# Nanobody substitutions against a cysteine-rich CPCC domain-containing protein

The target was a cysteine-rich CPCC domain-containing protein from Micromonosporaceae: MPIGECHGRLASVIEQSLDCCPCCAYRTGCTTCPVCFWTDDGQRDADAGAVAGGPNGDISLSDAQLNFAIYGASHPRYVDVVRPPRSDELP

The starting nanobody, numbered sequentially along its chain, was: DVQLVESGGGLVQPGGSLRLSCAASGFSVGETNMGWFRQAPGKEREFIGAIVPVVVIIYYAVSEKGRFTISRDNSKNTLYLQMNSLRPEDTAVYYCAALEDLYTKRWRPEDIDYWGQGTLVTVSS

Co-folded model of the target and the binder:
Amino acid sequence: MPIGECHGRLASVIEQSLDCCPCCAYRTGCTTCPVCFWTDDGQRDADAGAVAGGPNGDISLSDAQLNFAIYGASHPRYVDVVRPPRSDELP
Amino acid sequence: DVQLVESGGGLVQPGGSLRLSCAASGFSVGETNMGWFRQAPGKEREFIGAIVPVVVIIYYAVSEKGRFTISRDNSKNTLYLQMNSLRPEDTAVYYCAALEDLYTKRWRPEDIDYWGQGTLVTVSS
């Protein structure tokens, strides 16, 4: 996995308002967020407690949000592969 | 000088609710990363959640059950923790906390810049 860089940005003008990472809230606009390493699987607040079993494995969005607040990544195993947000990624 | 003073703790029955307050002085709650921790008997301080002035509101493992909500009132310079559906395992000393910087620090006890003195919540029949 590339470290600290976006994978497969789906950018458009309309998607700019939706390009905040649901885990860390920074405006990274990536499928897999370089700041927290959460992969956007479509989960949002309404289903944040669910474990989807996809690229995020056995962690829910709620678990990832807590992990980010505590460790700086969606899971402790990613703390060495993420980076701080850039100034243009601040909300 | 910076000061955080928690209040609103007390004895409550299971299923009950409490609203904790954290009155801040020496800085603006609306411009500071503010959070709540708790420490149950015999355990380490546990992060509950935080409110961040750059529009990030973080709700955590306890709130994933729909029970706790963090809010603030900038006109009163006060942070709040609303706790609903309380359980005996929520018994703890609850602490208000402030972090000046989230670029190099995280919501871990060793990183916290300022702590309140705590308010005791006891959930018991």
């Amino acid at each position: 996995m590339p470290i600290g860089e976006c994978h497969g940005r789906l950018a458009s003008v309309i998607e700019q308002s939706l390009d905040c990472c649901p885990c860390c809230a920074y405006r990274t606009g990536c499928t897999t967020c370089p700041v927290c390493f959460w992969t956007d699987d479509g989960q949002r607040d309404a289903d944040a407690g669910a474990v989807a079993g996809g690229p995020n494995g056995d962690i829910s969005l709620s678990d990832a949000q807590l992990n980010f607040a505590i460790y700086g990544a969606s899971h402790p195993r990613y703390v060495d592969v993420v980076r701080p947000p850039r100034s243009d990624e601040l909300p | 000088d910076v000061q955080l003073v928690e209040s609103g703790g007390g004895l409550v029955q299971p299923g009950g609710s409490l609203r904790l307050s954290c009155a801040a002085s020496g800085f603006s709650v609306g411009e500071t990363n503010m959070g709540w921790f708790r420490q149950a008997p015999g355990k380490e301080r546990e992060f509950i959640g935080a409110i961040v002035p750059v529009v990030v509101i973080i709700y955590y493992a306890v709130s994933e059950k729909g029970r706790f909500t963090i809010s603030r009132d900038n006109s009163k310079n006060t942070l709040y923790l609303q706790m609903n559906s309380l359980r005996p395992e929520d018994t703890a000393v609850y602490y208000c906390a402030a972090l000046e910087d989230l670029y190099t620090k995280r919501w871990r006890p060793e990183d916290i810049d300022y702590w309140g003195q705590g308010t005791l919540v006891t959930v018991s029949s």

Every structure and binding outcome here was predicted, with no laboratory measurement behind it.

1. The first candidate made two substitutions in the binder's CDR3 loop, Y103G and R106E. The starting design could not be placed reliably on the target, so the old residues' contacts were unknown. Computed binding went down. The placement stayed uncertain, offering no explanation, and the start remained the running best.

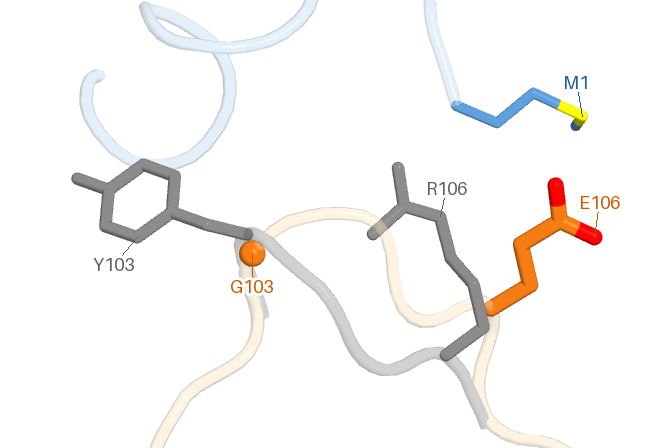
Y103G and R106E near target M1, with the old binder overlaid on the new pose, old side chains gray, new ones orange and target residues blue. In every panel, a dashed line is a polar contact in that particular model; the text goes by what most predictions agree on, which may be fewer bonds.

2. Next came I58H in CDR2, where the isoleucine had no known partner. Computed binding hardly moved. The histidine could not be assigned contacts either, and it was not kept.

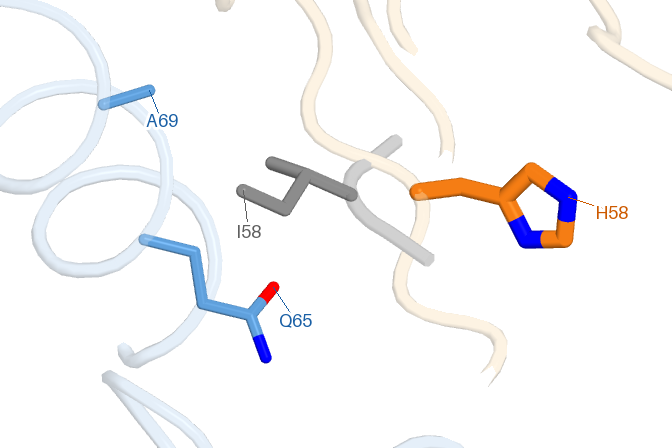
I58H with target Q65 and A69.

3. V54W exchanged a small CDR2 valine, its contacts also unknown, for a bulky tryptophan. Computed binding stayed about level. With still no dependable complex to interpret, the start remained the running best.

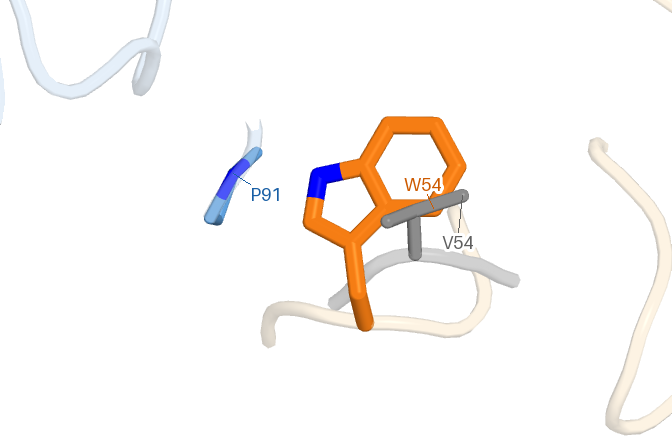
V54W with target P91.

4. This candidate paired V55T in CDR2 with K105P in CDR3, neither old residue having known contacts. Computed binding went up sharply, making it the running best. A defined interface appeared: T55 rested against target A25, Y26 and P91, while P105 brushed target F68, A69 and G72. Threonine added a hydroxyl to a valine-like shape, and proline may have stiffened CDR3 helpfully, but this comparison could not divide the credit.

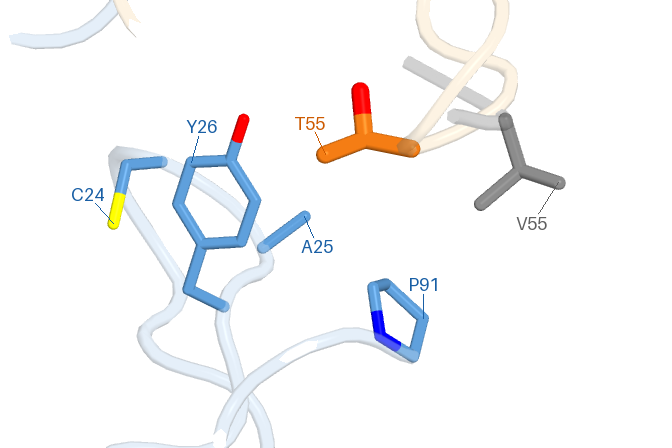
V55T with target C24, A25, Y26 and P91, the old binder overlaid on the new pose.

5. With that pair carried forward, R106M replaced a CDR3 arginine that lay against target Y71. Computed binding went down. Methionine still reached Y71, so contact alone seemed insufficient; arginine's charge or its flat end group, well suited to aromatic rings, may have mattered.

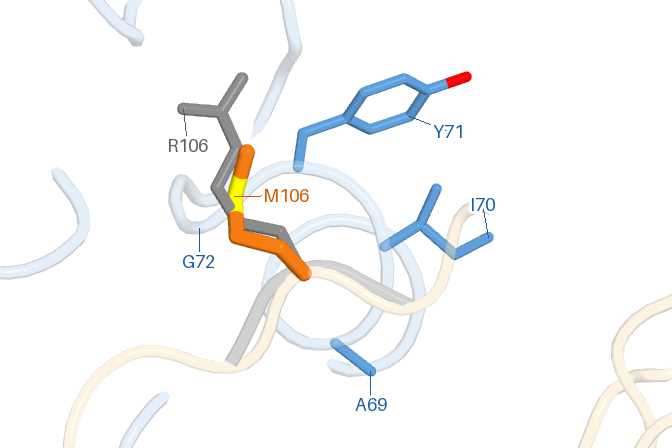
R106M with target A69, I70, Y71 and G72.

6. P105A removed the proline that grazed target F68, A69 and G72 at the end of a helix. The result was a drop in computed binding. Alanine kept faint contact with F68 and A69 but lost G72, while binder T104 gained target P84. This isolated a contribution from proline, plausibly through its ring restraining the loop's backbone.

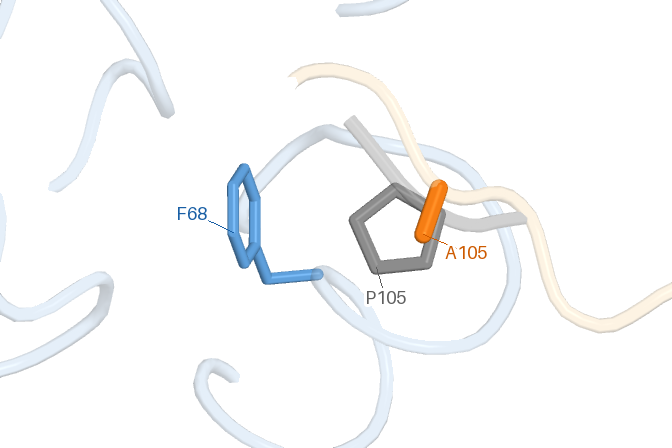
P105A with target F68.

7. R106Y put an aromatic ring in place of the arginine beside target Y71. Computed binding fell steeply, and the binder could no longer be placed with confidence. Together with the methionine result, this suggested a preference for a long, flexible, positively charged side chain, with a rigid ring especially hard to accommodate.

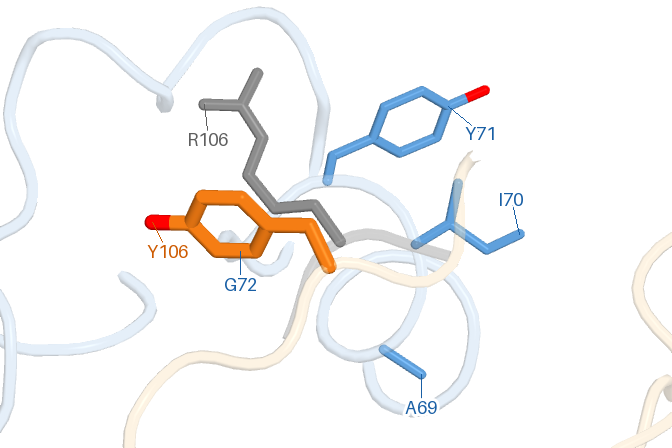
R106Y with target A69, I70, Y71 and G72.

8. Two binder tyrosines changed together in Y59H and Y103R. In CDR2, Y59 had touched target Q65 and A69; in CDR3, Y103 had lain against target P85 and L90 and made a backbone hydrogen bond to target Y26. Computed binding went far down, and no reliable complex remained. A charge beside proline and leucine may have been costly, but neither substitution was tested alone.

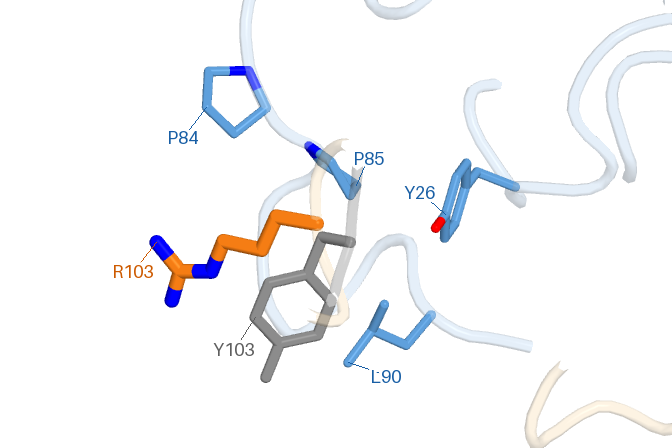
Y103R with target Y26, P84, P85 and L90.

9. Y103I changed only the tyrosine that met target Y26, P85 and L90. Computed binding declined. Isoleucine preserved those contacts, and binder T104 gained target P84. However, binder W107 lost its backbone hydrogen bond with target I70, and binder R108 lost contact with target Y71. Swapping a flat ring for a branched side chain may have shifted CDR3 against the helix.

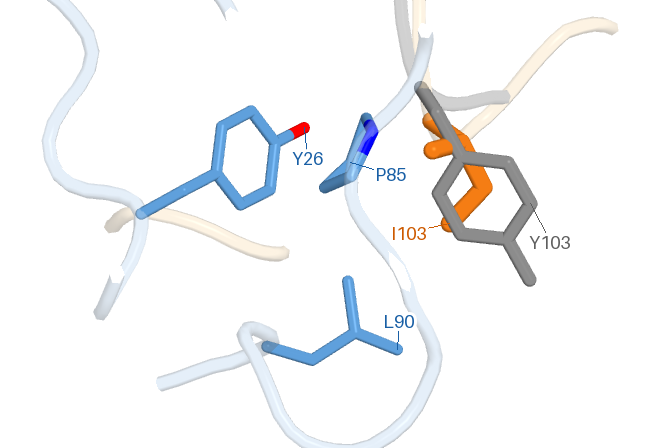
Y103I with target Y26, P85 and L90.

10. In CDR2, I57R replaced an isoleucine that sat against target A25. Computed binding went up, and this candidate became the running best. Arginine kept the A25 contact and added hydrogen bonds to the backbone of target P22 and C23. The likely benefit was a long hydrogen-bond donor reaching loop carbonyls that isoleucine could not engage.

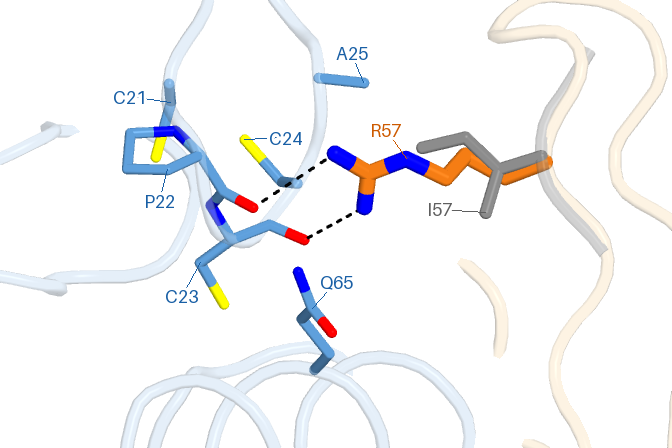
I57R with target C21, P22, C23, C24, A25 and Q65.

11. W107L shrank a CDR3 tryptophan that leaned on target A69 and formed backbone-to-backbone hydrogen bonds with target A69 and I70. Computed binding was essentially unchanged, so the running best stood. Leucine lost the packing against A69 but retained the hydrogen bonds, suggesting that the backbone did much of the work here.

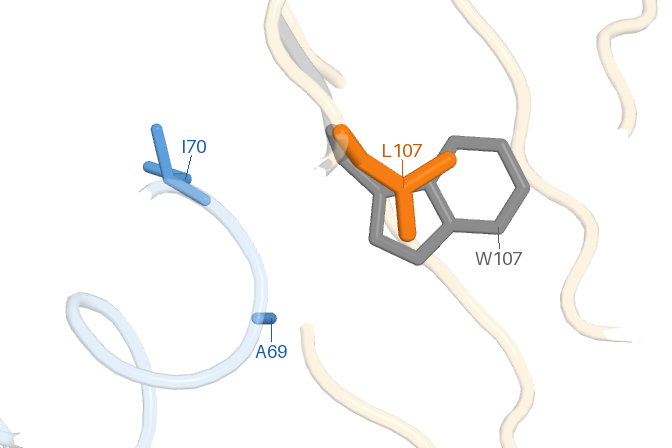
W107L with target A69 and I70.

12. W107F exchanged the same tryptophan, beside target A69 and I70, for a smaller aromatic residue. Computed binding rose, giving a new running best. Phenylalanine preserved both the backbone bonds and the A69 packing, while binder R57 lost its hydrogen bond to target P22. The smaller ring may have fitted the helix more comfortably, though the contacts did not explain the gain.

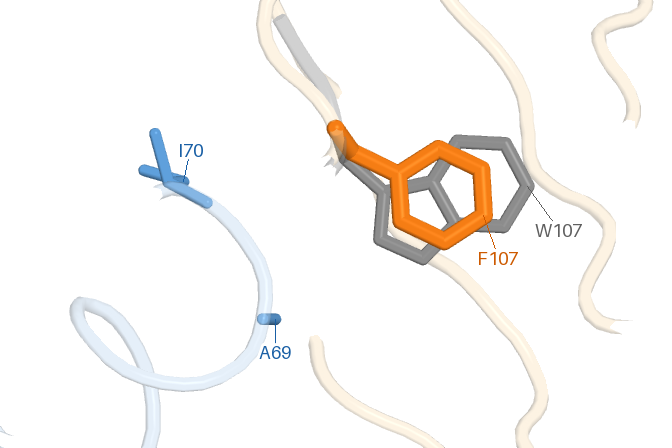
W107F with target A69 and I70.

13. The next candidate combined T55M and T104N. Binder T55 had touched target A25 and Y26, and binder T104 had touched target G72. Computed binding dropped sharply. Methionine kept the old contacts and reached target C24 and F68, asparagine only skimmed F68 and G72, and binder R57 regained its bond to target P22. Crowding at position 55 or a looser fit at 104 could have been responsible; the pairing left this open.

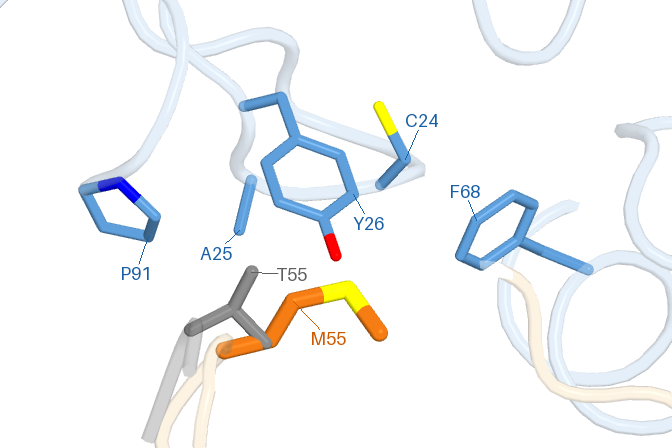
T55M with target C24, A25, Y26, F68 and P91.

14. Y59V shortened the CDR2 side chain that met target Q65 and A69. Little happened to computed binding, and tyrosine was retained. Valine contacted target L66 and A69, and binder R57 recovered its bond to target P22. A smaller nonpolar group apparently covered this part of the helix about as well.

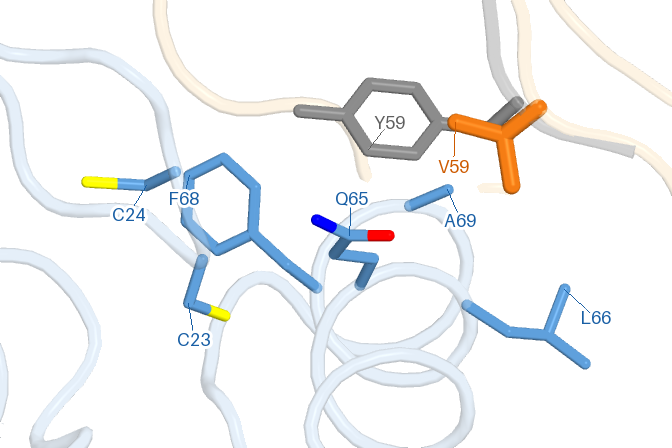
Y59V with target C23, C24, Q65, L66, F68 and A69.

15. F107D placed aspartate where phenylalanine had rested on target A69 and bonded through its backbone to A69 and I70. Down went computed binding, by a large margin, and the binder's placement became uncertain. Since tryptophan, leucine and phenylalanine had all been tolerated, the likely problem was a negative charge against nonpolar side chains and backbone carbonyls at the helix end.

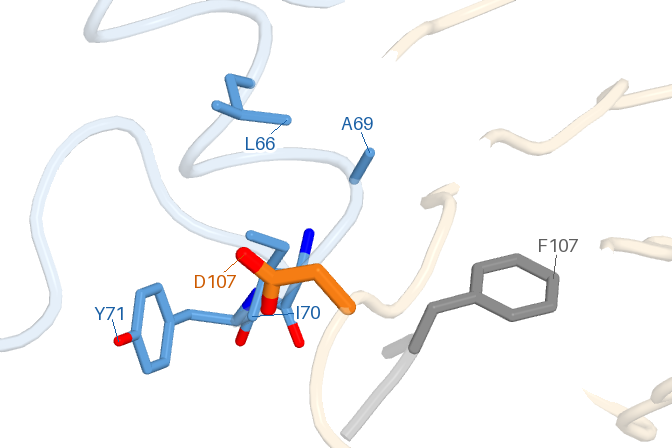
F107D with target L66, A69, I70 and Y71, the variant overlaid on the earlier design's pose.

16. Y103F removed the hydroxyl from the tyrosine that contacted target Y26, P85 and L90. Computed binding held about steady, leaving the running best in place. Phenylalanine kept those contacts, while binder R57 and Y59 gained hydrogen bonds to the backbone of target P22 and C23, respectively. Set beside the isoleucine result, this suggested that the ring mattered more than its hydroxyl.

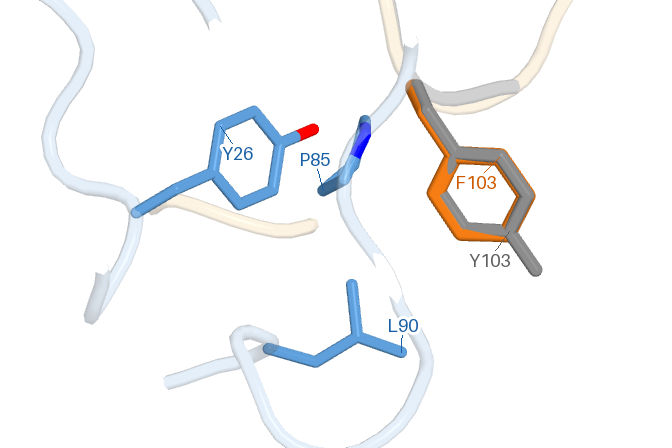
Y103F with target Y26, P85 and L90.

The best design overall was candidate 12, which carried V55T, I57R, K105P and W107F and had far higher computed binding than the start. Its sequence was: DVQLVESGGGLVQPGGSLRLSCAASGFSVGETNMGWFRQAPGKEREFIGAIVPVTVRIYYAVSEKGRFTISRDNSKNTLYLQMNSLRPEDTAVYYCAALEDLYTPRFRPEDIDYWGQGTLVTVSS

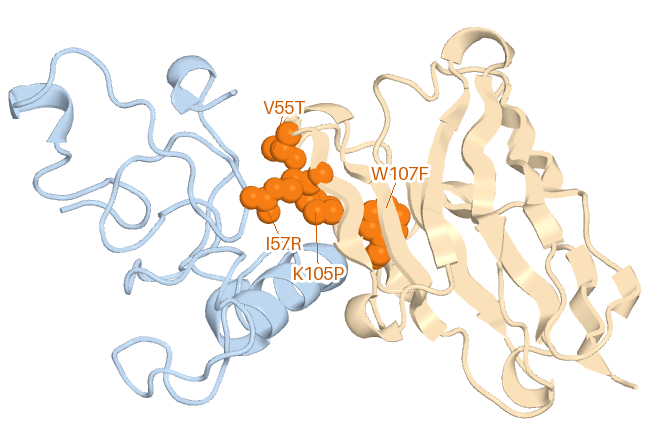
The whole final complex, with the target pale blue, the binder pale orange and side chains that differ from the start as orange spheres.

In this confidently predicted interface, the target's helix from Q65 to Y71 was held by the binder's framework F47, CDR2 Y59, and CDR3 P105, F107 and R108. Just past the helix, target G72 touched binder T104 and shared a backbone hydrogen bond with P105. On the target's loops, binder V54, T55 and R57 together covered A25 and Y26, while binder Y103 bridged Y26, P85 and L90.

In CDR3, the predictions favored an aromatic ring at 103, proline at 105, arginine at 106 and a hydrophobic residue at 107, with phenylalanine the best of those tried. In CDR2, they favored arginine over isoleucine at 57, although its hydrogen bonds varied between models, and accepted either tyrosine or valine at 59. They also favored keeping the compact threonines at 55 and 104, on evidence from paired substitutions only. They disfavored isoleucine at 103, alanine at 105, methionine or tyrosine at 106, aspartate at 107, and Y59H combined with Y103R.